Study Questions: A Nanobody Against a Bacterial PIN Domain-Containing Protein

The surface this binder covers is built mostly from helices, with loops along its edges. Greasy patches of tryptophan, valine and leucine sit beside several arginines, a histidine and an aspartate. The target is a PIN domain-containing protein from Bacteria, and the binder is a nanobody, which reaches it with three loops, CDR1 to CDR3. Every outcome below, like every structure, is a prediction model's reading of the interface, not a laboratory measurement.

Target: MRVLIDTHVFIWWTSDVKKLSSRVHDLLLNPSTEAILSMVSIWEMQIKLSLGKLQFRTALSELVDDEINRNRIELLPLSLSHIYALSNLPNHHRDPFDRILIAQSMDEDLQILSIDEKFDAYGVKRLW
Starting binder: QVQLQESGGGLVQAGGSLRLSCAASGRTFSLYSVGWFRQAPGKEREFVATIVLSYGSTYYTDSVKGRFTISRDNAKNTVYLQMNSLKPDDTAVYYCAASERLRRFFRRSDVYDYWGQGTQVTVSS

Predicted structure:
Amino acid sequence: MRVLIDTHVFIWWTSDVKKLSSRVHDLLLNPSTEAILSMVSIWEMQIKLSLGKLQFRTALSELVDDEINRNRIELLPLSLSHIYALSNLPNHHRDPFDRILIAQSMDEDLQILSIDEKFDAYGVKRLW
Amino acid sequence: QVQLQESGGGLVQAGGSLRLSCAASGRTFSLYSVGWFRQAPGKEREFVATIVLSYGSTYYTDSVKGRFTISRDNAKNTVYLQMNSLKPDDTAVYYCAASERLRRFFRRSDVYDYWGQGTQVTVSS
């Protein structure tokens, strides 16, 4: 099962596990799950760290490397097809990071792990 | 930072029971999982069981399912391994291990950050 992790799910997975639903928690712990983190989420986290709106115990680069190497989190690069897929999205969100994640979910045919029910308006396959 | 101390090992007759304890001290609030590994003489350390502290989910190696139970007491910062129906093949040094992150590959020893010094379990025939 291939799943795209939204930015908040990744933050909670690494720092505040009790905020995950039991379904998402167990799904991510299953080693058969192909857990995918967008580079756009890493960019969003870097911005939040710079603004003081996010804190980790370690540097973001160390956290991401550890998740790749010891949890086999797969990175999804941003492609032109993801960017161009934005033109097909209705304008329900103002958050550009959420809009790119939705576009990637649709273009790559990935289920997305997110608490945000607003994603449902785009017809993406959301799990929570 | 975190220290782990095992206790409860000993000599027991086949078919008998033991309960191992892993007491954690230090920055225990940073721990996400605690597991047990064992190593018999001349063999590599192998996974036995783990508990994920956030939801209490438990996982076991196939050879101990139905006989061993891992549990925790948060008030005492202690994880237990109840071992029932012991067999001579269960003879080993048992190690407690803990991780400061959720690990999807918790059967691997290299994903654990802290280790106890071990407690000997010997099962006589």
């Amino acid at each position: 099962m291939r799943v795209l992790i939204d930015t908040h799910v990744f933050i909670w997975w690494t720092s505040d596990v009790k905020k995950l639903s039991s379904r998402v928690h167990d799904l991510l712990l299953n080693p058969s799950t192909e857990a995918i983190l967008s580079m756009v989420s890493i960019w969003e986290m870097q911005i939040k760290l710079s603004l003081g709106k996010l804190q980790f115990r370690t540097a973001l680069s160390e956290l991401v490397d550890d998740e790749i190497n010891r949890n086999r989190i797969e990175l999804l690069p941003l492609s032109l097809s993801h960017i161009y897929a934005l033109s097909n999205l209705p304008n329900h969100h103002r958050d550009p990071f959420d809009r790119i994640l939705i576009a990637q979910s649709m273009d790559e045919d990935l289920q997305i792990l997110s608490i945000d029910e607003k994603f449902d308006a785009y017809g993406v396959k959301r799990l929570w | 930072q975190v220290q782990l101390q095992e206790s409860g090992g000993g000599l027991v007759q086949a078919g008998g029971s033991l309960r191992l304890s892993c007491a954690a001290s230090g920055r225990t609030f940073s721990l996400y999982s605690v597991g047990w590994f064992r190593q018999a003489p001349g063999k590599e350390r192998e996974f036995v069981a783990t508990i994920v502290l956030s939801y209490g989910s438990t996982y076991y190696t196939d050879s101990v399912k139905g006989r061993f139970t891992i549990s925790r007491d948060n008030a005492k910062n202690t994880v237990y391994l109840q071992m029932n129906s012991l067999k001579p093949d269960d003879t080993a040094v048992y190690y407690c291990a803990a991780s400061e992150r959720l690990r999807r590959f918790f059967r691997r020893s290299d994903v654990y950050d802290y280790w106890g010094q071990g407690t000997q379990v010997t099962v006589s025939s």

Residues are numbered sequentially along each chain. In the starting design, CDR3 does most of the work. Binder Arg104 reaches target Trp13, Leu28 and Asn71, Arg103 and Arg101 pair with Asp66, Glu100 pairs with Arg57, and Phe105 covers Pro31, Asn71 and Arg72. CDR1 and CDR2 add Tyr32, Ser54 and Tyr55 around target Val17 and His25. Each design below edits the running best.

1. Problem: I'm tempted to drop R27D with Y55T from the panel. Would that mean missing a better binder?
Solution: No; it is predicted to bind about the same, so the running best stays. In CDR1, Arg27 sits near target Arg57, like charge facing like; Asp27 forms a salt bridge there instead. In CDR2, Tyr55 hydrogen-bonds to the backbone of Leu20 and packs against Ser22 and His25, while Thr55 keeps only His25. The new attraction may offset the lost contact, but the edits are not separated.

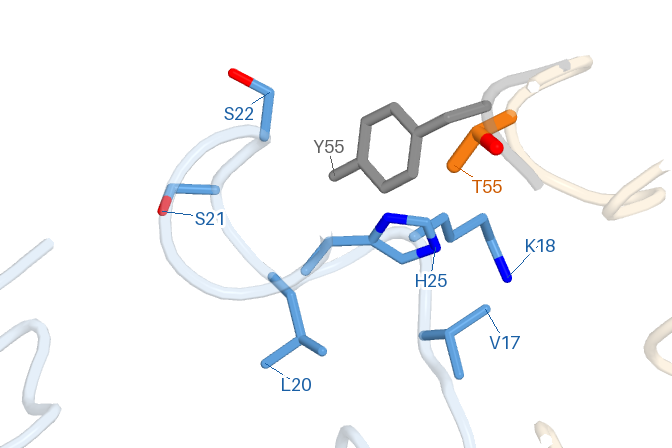
Close-up of Y55T, with the old side chain in gray, the new one in orange and target residues, including Val17, Leu20, Ser22 and His25, in blue. Dashes in these pictures mark polar contacts in a single prediction; the text follows the consensus of the predictions, so the two can differ.

2. Problem: Would R101W likely compromise the hold of the binder on the target?
Solution: Unlikely; the predicted hold stays about the same, and the running best is kept. Arg101, in CDR3, has a salt bridge with target Asp66, a hydrogen bond to Thr58 and packing on Leu63. Trp101 gives up the charge pairing and lies against Arg57, Thr58 and Leu63. Broad aromatic contact probably makes up for the lost polar contacts.

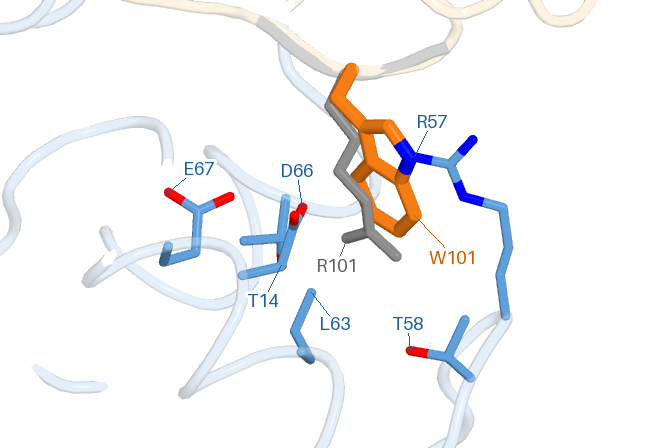
Close-up of R101W, with target residues including Arg57, Thr58, Leu63 and Asp66.

3. Problem: Characterise the binding outcome of F29D with E100S.
Solution: Predicted binding is unchanged, so the running best stands. Residue 29, in CDR1, has no steady target contact before or after. In CDR3, Glu100 holds target Arg57 through a salt bridge, whereas the short, uncharged Ser100 only grazes it. The contacts alone would suggest a loss; they don't explain why none is predicted.

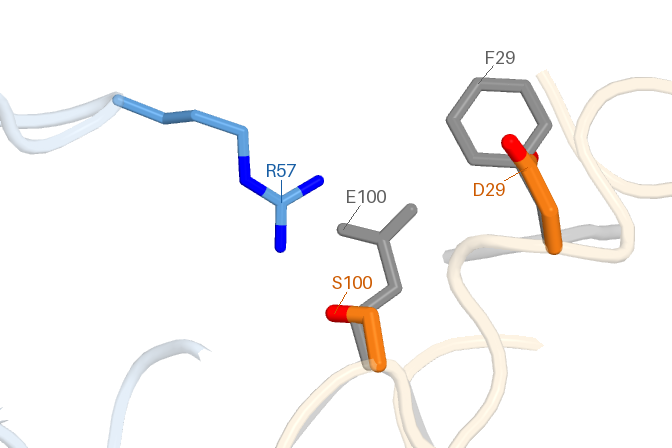
Close-up of E100S and F29D, with target residue Arg57.

4. Problem: I'm tempted to drop D110K from the panel. Would that mean missing a better binder?
Solution: No, drop it; binding is predicted to decline, and the running best stays. Asp110, late in CDR3, lies at the margin of the interface, just touching target Arg70. Lys110 cannot be placed with confidence. A likely reason is charge: the edit puts a positive group near a target arginine.

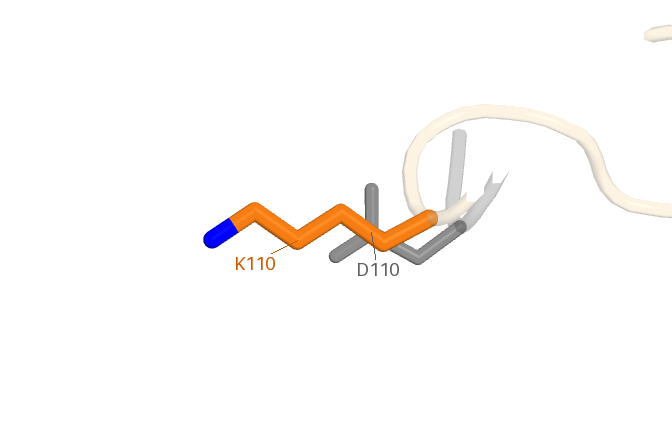
Close-up of D110K, where no target residue is near enough to be drawn.

5. Problem: Would S54Y likely compromise the hold of the binder on the target?
Solution: Unlikely; the hold is predicted to tighten, and this design becomes the running best. In CDR2, Ser54 packs on target Val17 and hydrogen-bonds to His25. Tyr54 turns to Lys18 instead, while neighbouring Tyr32 takes over the His25 hydrogen bond and packs there too. The larger aromatic side chain probably covers more of this helical surface than serine can.

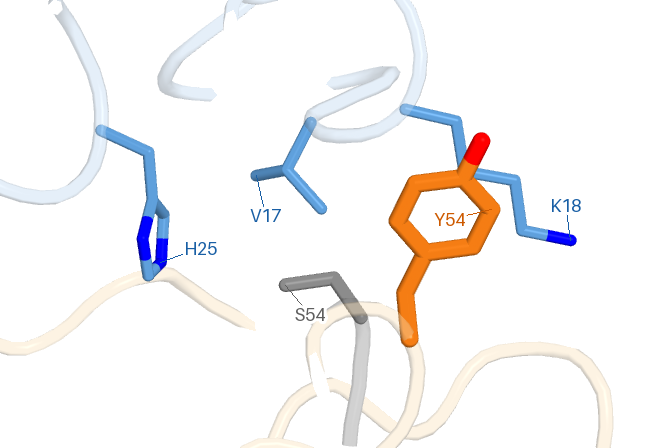
Close-up of S54Y, with target residues Val17, Lys18 and His25.

6. Problem: Characterise the binding outcome of R104N.
Solution: Binding is predicted to be badly impaired, and the running best stays. Arg104, in CDR3, packs on target Trp13, Leu28 and Asn71, and its side chain hydrogen-bonds to the backbone of Leu28, Thr33 and Asn71. With Asn104 the model finds no dependable placement. Asparagine is shorter and uncharged, so it probably cannot span the same set of partners.

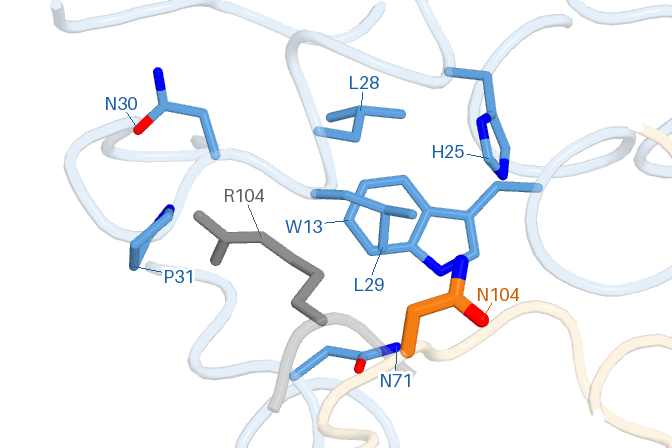
Close-up of R104N laid onto the earlier design's pose, with target residues including Trp13, Leu28, Pro31 and Asn71.

7. Problem: I'm tempted to drop Y32F with R103I from the panel. Would that mean missing a better binder?
Solution: No, drop it; weaker binding is predicted, and the running best is unchanged. In CDR1, Tyr32 packs on target Val17 and His25 and hydrogen-bonds to His25; Phe32 keeps only Val17. In CDR3, Arg103 has a salt bridge with Asp66 and lies along Arg70, while Ile103 merely brushes Leu29 and Asn71. Both edits remove polar groups, which may be the cost, but this design cannot say which matters more.

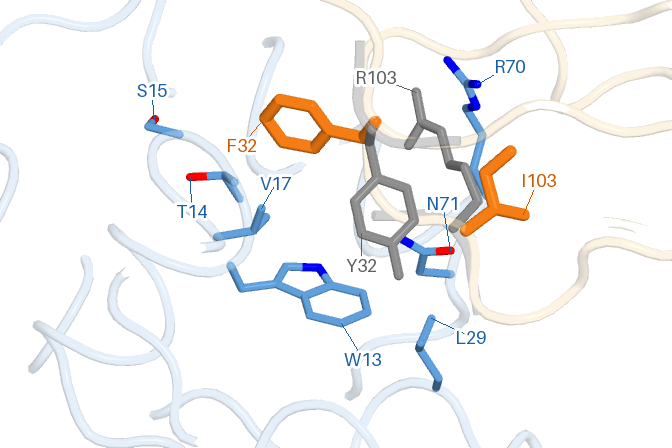
Close-up of R103I and Y32F, with target residues including Val17, Leu29, Arg70 and Asn71.

8. Problem: Would D110N likely compromise the hold of the binder on the target?
Solution: Unlikely; the predicted hold stays about the same, and so does the running best. Asp110 now makes a backbone hydrogen bond to target Arg70, and Asn110 is left with only slight contact. Set beside D110K, this suggests that losing the negative charge is tolerable here, while adding a positive one is not.

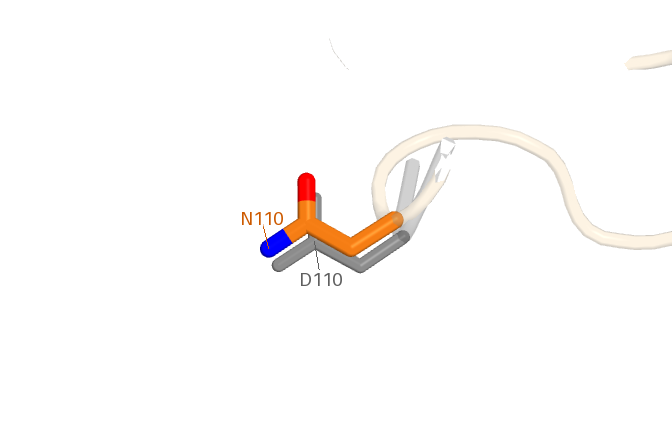
Close-up of D110N, where no target residue is near enough to be drawn.

9. Problem: Characterise the binding outcome of L102A.
Solution: Improved binding is predicted, and this design becomes the running best. Leu102, in CDR3, packs on target Trp13, Val17 and Leu29, with a backbone hydrogen bond to Asn71. Ala102 keeps Trp13 and that hydrogen bond but loses the other two. Fewer contacts do not explain a gain; perhaps the smaller side chain relieves crowding.

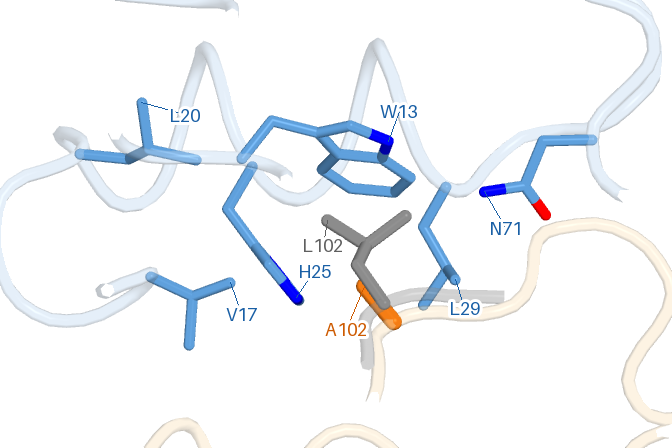
Close-up of L102A, with target residues including Trp13, Val17, Leu29 and Asn71.

10. Problem: I'm tempted to drop Y32P from the panel. Would that mean missing a better binder?
Solution: No, drop it; binding is predicted to decline, and the running best holds. Tyr32 packs on target Val17 and hydrogen-bonds to His25. Pro32 makes no steady contact with the target. Proline has neither the aromatic ring nor the hydroxyl, which probably accounts for the loss.

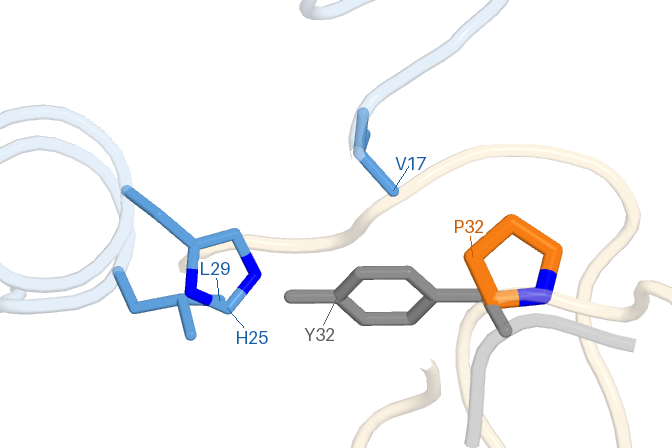
Close-up of Y32P, with target residues Val17, His25 and Leu29.

11. Problem: Would V52I with R101W likely compromise the hold of the binder on the target?
Solution: Unlikely; the hold is predicted to tighten, and this design becomes the running best. In CDR2, Val52 and Ile52 alike only skim target His25 and Leu29. In CDR3, Trp101 trades a salt bridge with Asp66 for packing on Arg57, Thr58 and Leu63, and Glu100 gains a backbone hydrogen bond to Arg57. R101W alone was neutral in the starting design, so the gain may come from V52I, from the pair, or from the changed surroundings.

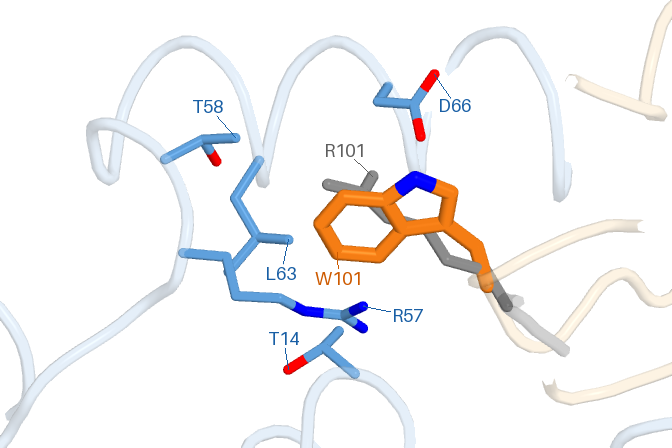
Close-up of R101W, with target residues including Arg57, Thr58, Leu63 and Asp66.

12. Problem: Characterise the binding outcome of Y55M.
Solution: Predicted binding is unchanged, and the running best stays. Tyr55 hydrogen-bonds to the backbone of target Val17 and Leu20 and packs on Val17 and His25. Met55 keeps only the His25 packing. Meanwhile Tyr54 picks up both a hydrogen bond to the Val17 backbone and packing on that residue, which may compensate.

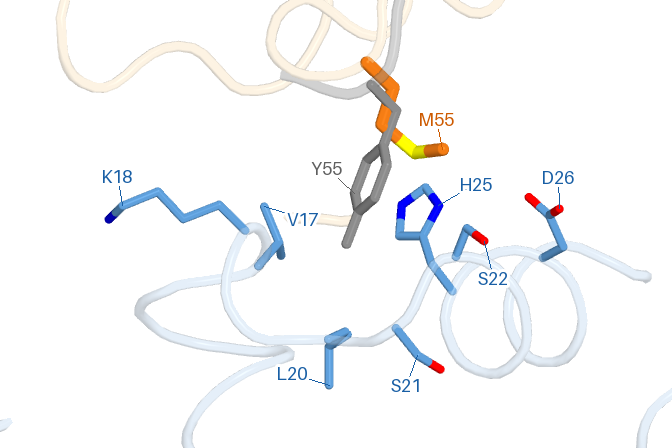
Close-up of Y55M, with target residues including Val17, Lys18, Leu20 and His25.

13. Problem: I'm tempted to drop R103K from the panel. Would that mean missing a better binder?
Solution: No, drop it; much weaker binding is predicted, and the running best stays. Arg103 has a salt bridge with target Asp66 and packs on Arg70. Lys103 loses both and is left near Arg70 with like charge, and Glu100 also lets go of Arg57. Positive charge alone is evidently not enough in this prediction; arginine's larger, flatter head group probably matters.

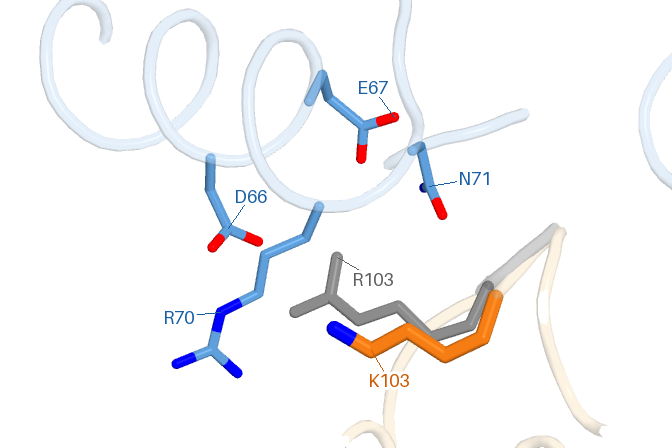
Close-up of R103K, with target residues Asp66, Glu67, Arg70 and Asn71.

14. Problem: Would A102S with R103H likely compromise the hold of the binder on the target?
Solution: Yes, the hold is predicted to weaken, and the running best stays. Ser102 still packs on target Trp13 and hydrogen-bonds to its backbone, but the backbone hydrogen bond to Asn71 is gone. His103 loses the Asp66 salt bridge and the packing on Arg70. Histidine is shorter than arginine and often uncharged, a probable part of the cost, though the edits are not separated.

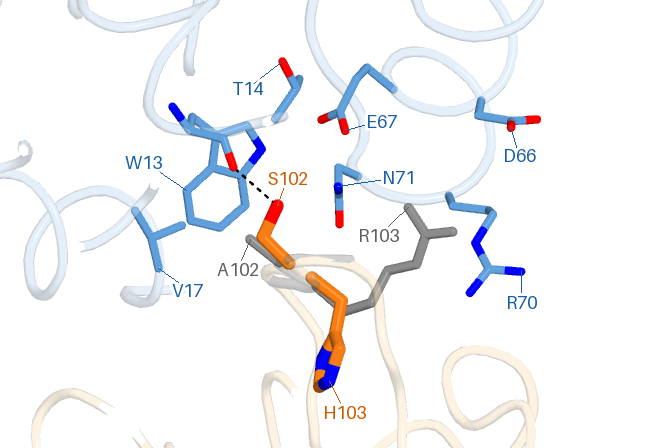
Close-up of A102S and R103H, with target residues including Trp13, Asp66, Arg70 and Asn71.

15. Problem: Characterise the binding outcome of E100Y with F105M.
Solution: Severely impaired binding is predicted, and the running best stays. Glu100 holds target Arg57 by a salt bridge and a backbone hydrogen bond, and Phe105 packs on Pro31, Asn71 and Arg72. Neither Tyr100 nor Met105 can be placed reliably. Loss of a negative charge and of an aromatic ring may both contribute; their shares are unknown.

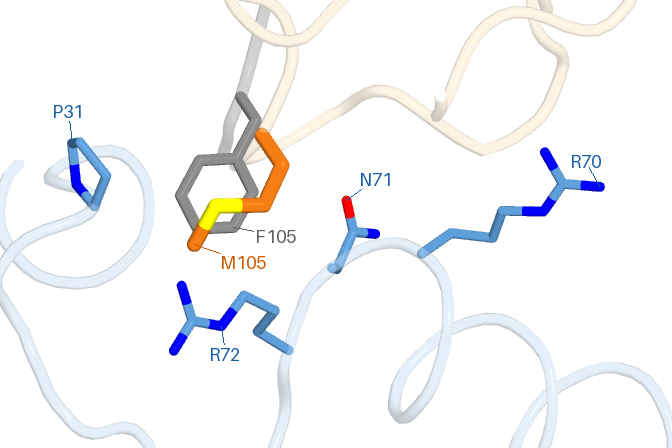
Close-up of F105M, with target residues Pro31, Arg70, Asn71 and Arg72.

16. Problem: I'm tempted to drop S30D with F105L from the panel. Would that mean missing a better binder?
Solution: No, drop it; binding is predicted to fall sharply, and the running best stays. Ser30, in CDR1, only grazes target Arg57, and Asp30 has no steady contact. Leu105 keeps Arg72 but loses Pro31 and Asn71. The whole binder also shifts, and Tyr32 leaves Val17 and His25. Losing the aromatic ring at 105 may be part of the cause, though S30D is not ruled out.

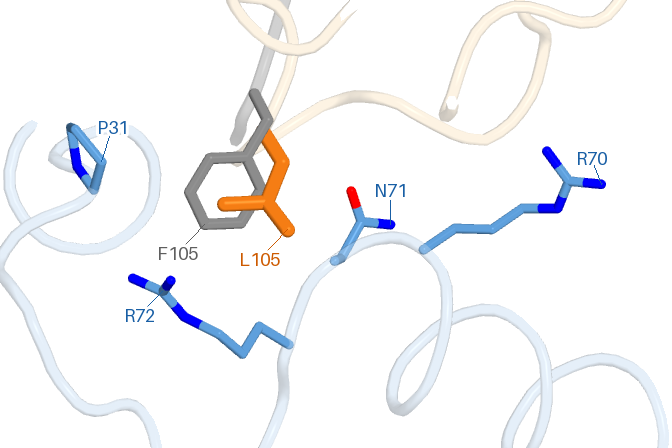
Close-up of F105L, with target residues Pro31, Arg70, Asn71 and Arg72.

The overall best is therefore design 11, which carries S54Y, L102A, V52I and R101W and is predicted to bind far better than the start.

Final binder: QVQLQESGGGLVQAGGSLRLSCAASGRTFSLYSVGWFRQAPGKEREFVATIILYYGSTYYTDSVKGRFTISRDNAKNTVYLQMNSLKPDDTAVYYCAASEWARRFFRRSDVYDYWGQGTQVTVSS

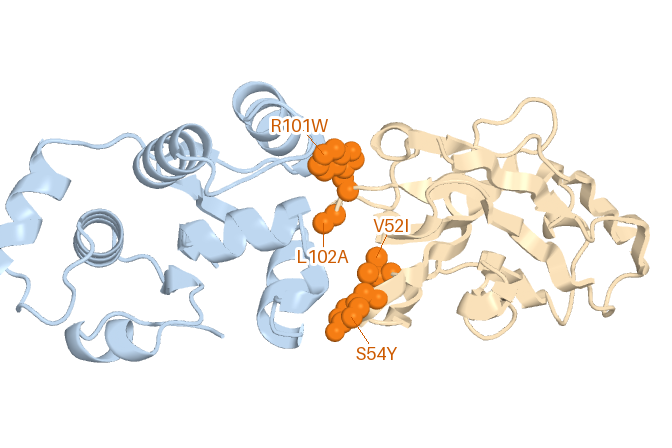
The whole final complex, with the target in pale blue, the binder in pale orange and the side chains that differ from the start as orange spheres.

What does this target want from a binder? The predictions favor a CDR3 anchored by two arginines. Arg104 spans Trp13, Leu28 and Asn71, and asparagine fails there. Arg103 pairs with Asp66, and even lysine is a poor substitute. Phe105 appears to need its aromatic ring against Pro31, Asn71 and Arg72, though both replacements came with a second edit.

Around these anchors, the predictions favor tyrosine at 32, facing Val17 and His25, and at 54, beside Lys18. A small alanine suits position 102 better than leucine. Position 101 accepts arginine or tryptophan, and tryptophan belongs to the best design. Position 55 is forgiving. Glu100 suits Arg57, but the evidence on how much it matters is mixed.

Avoid proline at 32, and avoid new positive charge at 110, close to Arg70. Finally, do not judge an edit by its number of contacts alone: L102A loses some and is still predicted to improve binding.